Target, a putative glyoxalase family protein: MIQGIDHIQLAMPRGEEPRARAFYGGLLGLREVPKPPELAKRGGLWFELADGRALHLGVEEPFLPAKKAHPGFRATELEALGARLHGADCVVTWDSSVPGVRRFHSADPFGNRLEFQEQTAGR

Starting binder, a nanobody: QLQLVESGGGLVQAGGSLRLSCTASGSAGVMGWFRQGPGKEREFVAVIFLKTGITYYVDSVKGRFTISRDNAKNTLYLQMNSLKSEDTAVYYCAAFLSLFDPDGDYWGKGTRVTVSS

This is the structural model for those sequences.
Amino acid sequence: MIQGIDHIQLAMPRGEEPRARAFYGGLLGLREVPKPPELAKRGGLWFELADGRALHLGVEEPFLPAKKAHPGFRATELEALGARLHGADCVVTWDSSVPGVRRFHSADPFGNRLEFQEQTAGR
Amino acid sequence: QLQLVESGGGLVQAGGSLRLSCTASGSAGVMGWFRQGPGKEREFVAVIFLKTGITYYVDSVKGRFTISRDNAKNTLYLQMNSLKSEDTAVYYCAAFLSLFDPDGDYWGKGTRVTVSS
């Protein structure tokens, strides 16, 4: 039986681990976890979310970001997160079209679309 | 063109300390330190976002290394305490003018750190 999402994988360009670390580790505050040695040879990075789920970045050649597909992250202090991203020149596009959900969209340095949302207390 | 010049490397006994410096010829949005040990891939050590002061460290150096800056001198520092033999590497300063500008990445030539037992 499916019980939930274990991890999400995004693609990244070869050789861009420094930039990915600055964005996902530094700016977003995600903790990097080591890849198994055989997988580390492929490049890419693994990060852990606060709930123990993972975000994987896998090298894809050629790299093209998806235009619509994206992960939606649950977050707290959403306005502060949006201000942090905005201050680092990231796109921050707020969306109120879903009742009971505060959210905004952003993108990583490679153009991968990202969504961040905060549920209201009644969820 | 942004130029980065590292200094402060050298030979040090295990348990000792070193402070690396990196002087930049101009401004950047994000700066950091990377290192390459013998026969190894270049690895991340630490970064700092210069506008906000946000820092991020690889787990193996947390509590031992501190990244800092002097914006007036365009100088980045890495204070390395409690050095171990596995810290032996060439340390590179890096600067990203913007995370969203792929042509705005600059690297120094590196400074060698050797930790003897």

The site spans two helical stretches of the target, P18 to L27 and R84 to A88, and nearby residues including D89, C90 and P109. Much of it is small or nonpolar side chains, with charged ones interspersed. All structures and binding changes here come from computation, and none has been checked by experiment.

Numbering is sequential along each chain and follows no antibody scheme. Every substitution is in the binder, and each step is compared with the baseline, the best design so far.

Step 1. Binder Y56, at the edge of CDR2, lies against target G25 and G26 and hydrogen-bonds to the backbone of target E32. What does Y56D do?

Prediction: Affinity is expected to fall, so the baseline stays. D56 keeps target G26 and forms a salt bridge with R84, but leaves G25. The charge pair apparently cannot replace a ring lying over glycines.

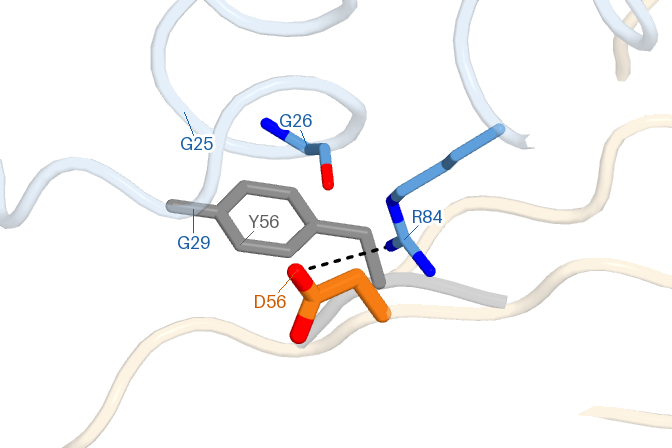
Y56D near target G25, G26 and R84, with the old side chain in gray (overlaid on the new pose), the new one in orange and target residues in blue. The close-ups each come from a single predicted structure, whose polar contacts are dashed; the text counts only contacts that most of the models share.

Step 2. In CDR2, K51 grazes target G87 and I54 rests on target R84. How does K51T/I54E fare?

Prediction: The pair is predicted to impair binding and is dropped. T51 hydrogen-bonds to the backbone of target G87, while E54 hardly reaches target R84 despite its opposite charge. Lost nonpolar packing may be the cost, though neither substitution is tested alone.

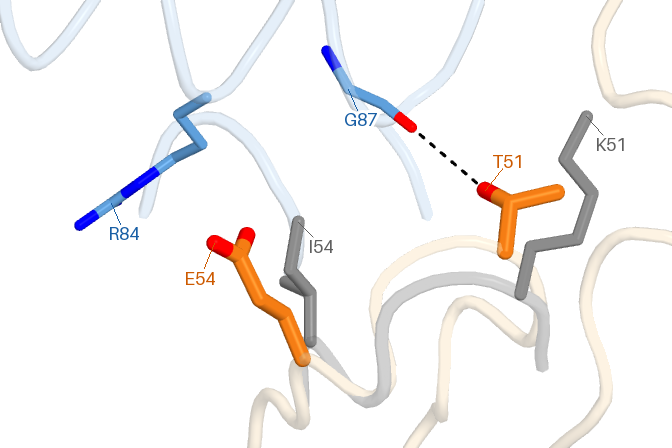
K51T/I54E near target R84 and G87, with the old binder overlaid on the new pose.

Step 3. Binder T52 has no lasting contact, and I54 still meets target R84. What follows from T52V/I54V?

Prediction: Predicted affinity is higher, and this becomes the baseline. V52 settles against target G87 and A88, and V54 against target G26 and R84. Compact nonpolar groups seem to suit this patch, outweighing the loss of two polar links, from Y56 to target E32 and from D59 to target R31.

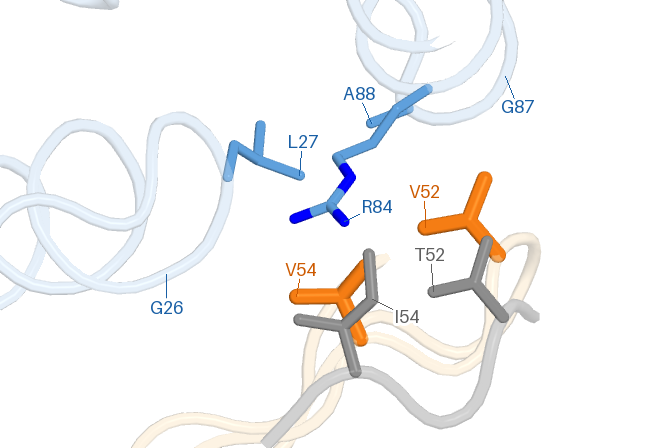
T52V/I54V near target G26, R84, G87 and A88.

Step 4. G29 in CDR1 makes no steady contact, while F100 in CDR3 sits on target C90, D108 and P109. What about G29S/F100Y?

Prediction: The pair is predicted to stabilize the complex and is carried forward. Y100 keeps the ring's contacts and adds hydrogen bonds to the backbone of target V91 and A107, whereas S29 only brushes target A88 and D89. The tyrosine hydroxyl is the likelier contributor, but its effect is not isolated.

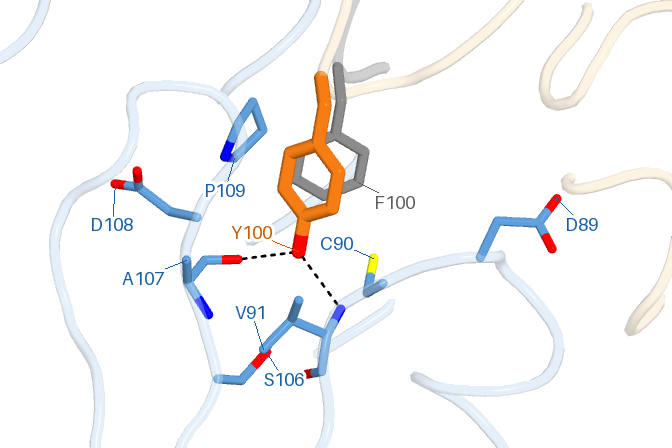
F100Y near target C90, V91, A107, D108 and P109.

Step 5. Binder S29 is just within reach of target A88 and D89. What happens with S29H?

Prediction: A large drop in affinity is expected, and S29 stays. H29 presses against target D89 and hydrogen-bonds to it, so the contacts do not explain the loss. The loop may accommodate a bulky residue poorly here.

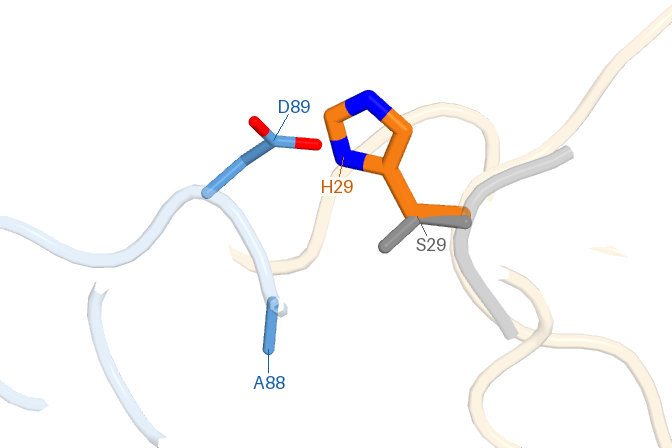
S29H beside target A88 and D89.

Step 6. V30 in CDR1 has no stable partner on the target. What does V30F bring?

Prediction: It is predicted to improve binding and joins the baseline. F30 reaches target A22, although K51 loses packing against target D89. The larger side chain probably covers nonpolar surface that valine cannot reach.

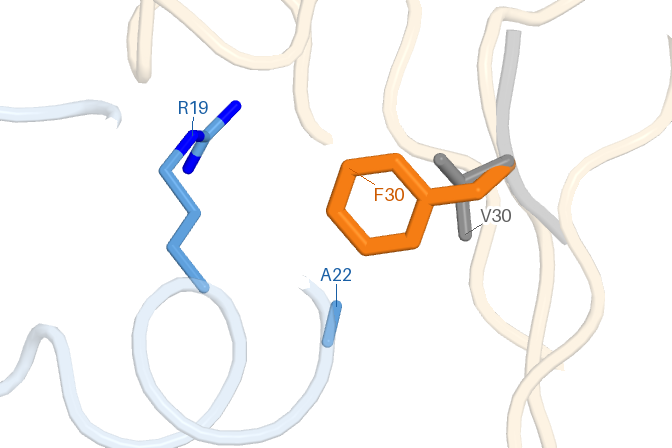
V30F near target R19 and A22.

Step 7. Binder S29 skims target A88, and F49 in CDR2 touches target A22, L27 and A88. How does S29G/F49L compare?

Prediction: Predicted affinity is about the same, and the baseline holds. L49 keeps target A22 and L27 but gives up A88, which binder V52 picks up. Leucine seems able to do much of the ring's nonpolar work.

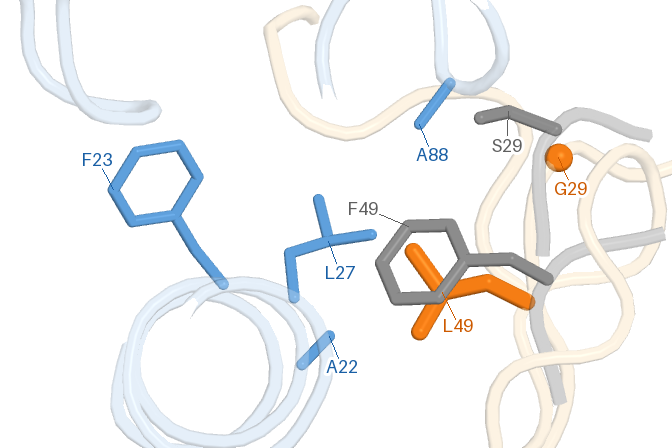
S29G/F49L with target A22, F23, L27 and A88.

Step 8. In CDR3, F96 leans on target P18 and L97 has no steady contact. What is the effect of F96Y/L97I?

Prediction: Little change in binding is expected, and neither is kept. Y96 shifts to target R19, I97 stays uninvolved, and D105 loses its salt bridge to target R19. With Y100 gaining target V91, the gains and losses may cancel.

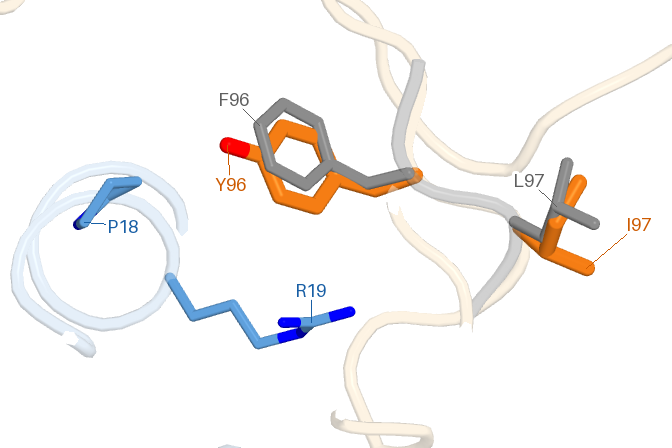
F96Y/L97I near target P18 and R19.

Step 9. L99 in CDR3 rests against target P109 and makes a backbone hydrogen bond with target R19. What does L99R do?

Prediction: It is predicted to destabilize the complex severely and is discarded. R99 keeps the hydrogen bond but moves from target P109 to C90, while Y100 loses its hold on target C90 and A107. The long, charged side chain probably disrupts its neighbor's fit.

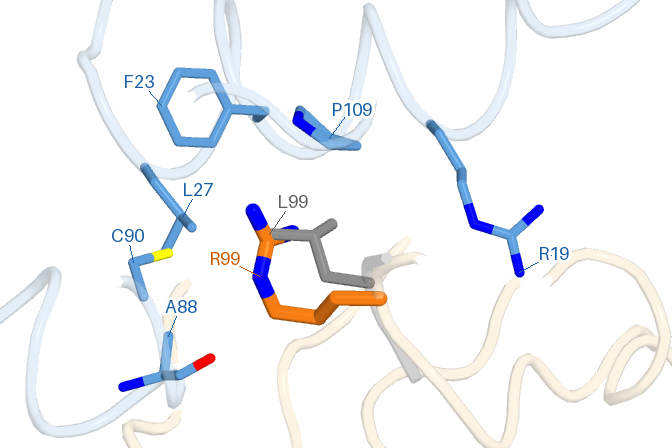
L99R among target R19, F23, C90 and P109.

Step 10. Binder V52 contacts target G87, and D101 in CDR3 has a backbone hydrogen bond with target R19. What comes of V52I/D101N?

Prediction: Computed affinity stays level, so the baseline is unchanged. I52 adds target A88, and N101 retains the hydrogen bond, plausibly because a backbone bond needs no side-chain charge.

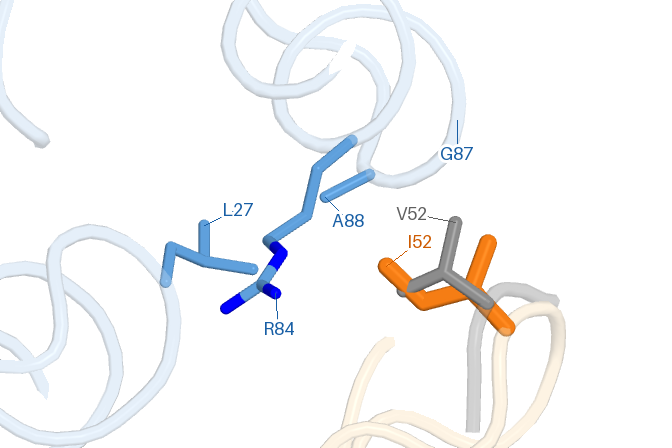
V52I near target R84, G87 and A88.

Step 11. Binder S29 lightly touches target A88, and V52 meets target G87. What if the pairing is S29G/V52I?

Prediction: No clear shift in binding is predicted, and the pair is set aside. G29 makes no lasting contact, and I52 again reaches target A88. This suggests that neither the serine nor the extra carbon matters much.

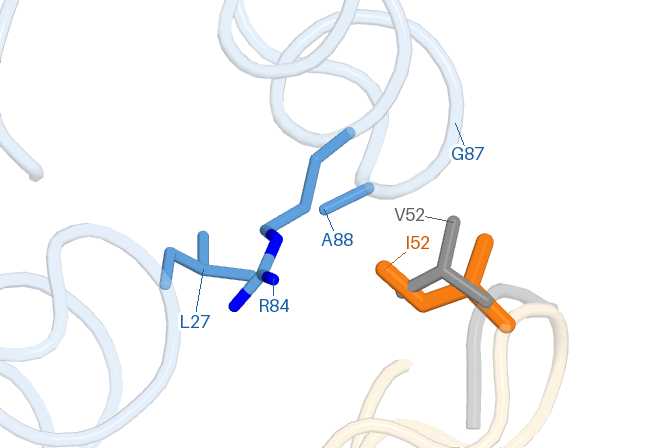
V52I with target L27, R84, G87 and A88.

Step 12. Binder Y56 now covers target R21, G25 and G26 and hydrogen-bonds to target E32. How does Y56N fare?

Prediction: Predicted affinity is much lower, so Y56 remains. N56 touches target G26 and hydrogen-bonds to the backbone of G25 and G26, but the wider packing and the E32 bond are gone. As with Y56D, the missing ring is the likely cause, since steps 7, 10 and 11 lose the E32 bond without evident cost.

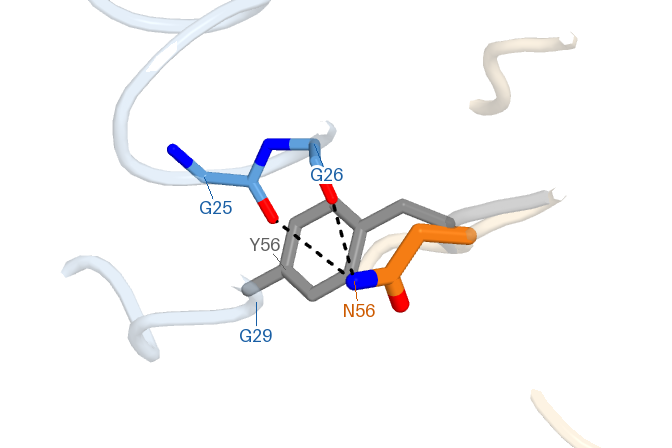
Y56N near target G25 and G26, with the old binder overlaid on the new pose.

Step 13. Binder F49 lies against target A22, L27 and A88, and F96 against target P18. What follows from F49Y/F96W?

Prediction: The pair is expected to reduce affinity sharply and is not kept. Y49 hydrogen-bonds to the backbone of target A22 and F23 but leaves A88. W96 spans target P18 and R19, and binder D105 loses its salt bridge. A hydroxyl buried in a nonpolar patch or the bulk of tryptophan could be responsible.

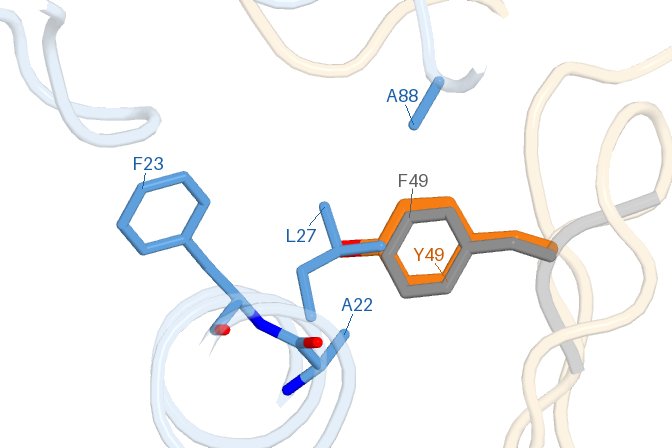
F49Y among target A22, F23, L27 and A88.

Step 14. Binder F49 has those same three partners, and S98 in CDR3 makes a backbone hydrogen bond with target R19. What about F49L/S98E?

Prediction: The modelled complex is about as stable as before, and the baseline stands. L49 again holds target A22 and L27. E98 preserves the backbone bond without forming a salt bridge, so its charge appears to go unused.

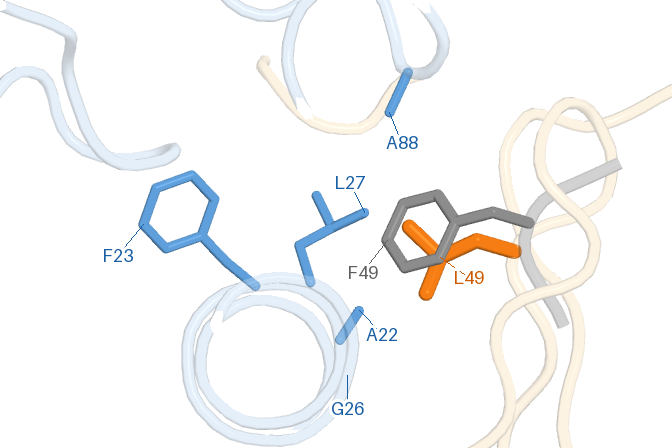
F49L near target A22, L27 and A88.

Step 15. Binder F30 sits against target A22. What does F30L change?

Prediction: Predicted binding is essentially unaltered, and F30 is retained. L30 also reaches target A22, which suggests that nonpolar reach matters more here than aromaticity.

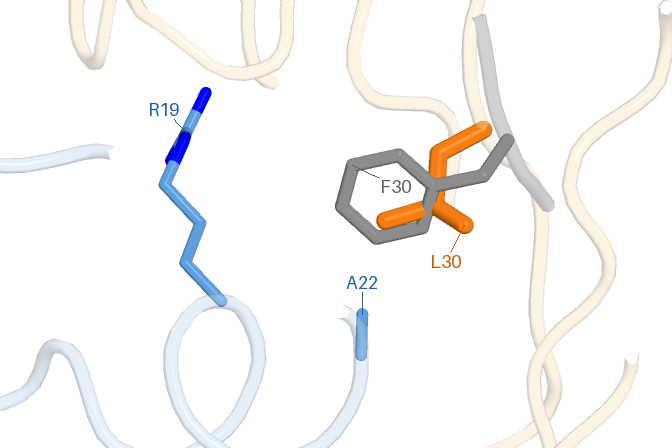
F30L near target R19 and A22.

Step 16. T55 in CDR2 makes only glancing contact with target G26. What is the effect of T55Q?

Prediction: Affinity is expected to stay much the same, and T55 is kept. Q55 finds no steady partner, so this position probably contributes little.

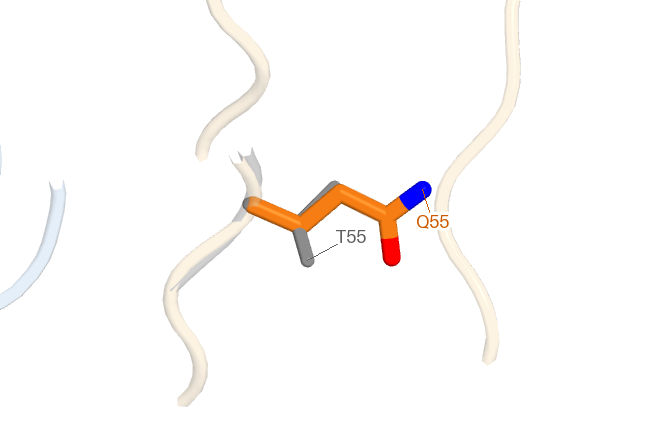
T55Q, with no target residue close enough to be drawn.

The best design is the baseline from step 6, G29S/V30F/T52V/I54V/F100Y. Its predicted affinity is far higher than that of the starting nanobody, and its interface is modelled with confidence.

Final binder: QLQLVESGGGLVQAGGSLRLSCTASGSASFMGWFRQGPGKEREFVAVIFLKVGVTYYVDSVKGRFTISRDNAKNTLYLQMNSLKSEDTAVYYCAAFLSLYDPDGDYWGKGTRVTVSS

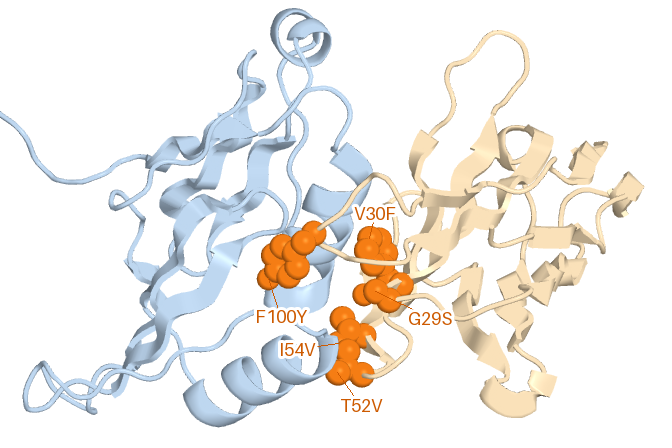
The final complex, with the target in pale blue, the binder in pale orange and the substituted side chains as orange spheres.

The predictions favor a binder that covers the target's small helical residues with nonpolar surface. That means phenylalanine or leucine at binder positions 30 and 49 over target A22, valine or isoleucine at 52 by target G87, and valine at 54 by target G26 and R84. They also favor tyrosine at 56 across target G25 and G26, leucine at 99 on target P109, and tyrosine at 100, where it both packs and bonds to the target backbone. Binder F34, F44 and F96 cover target P18 and R21, while positions 98, 99 and 101 hold target R19 through backbone hydrogen bonds.

Position 29 is best kept small. The predictions argue against short polar residues at 56, arginine at 99, and the pairs K51T/I54E and F49Y/F96W. On this surface, a new hydrogen bond or salt bridge seems a poor trade for established packing.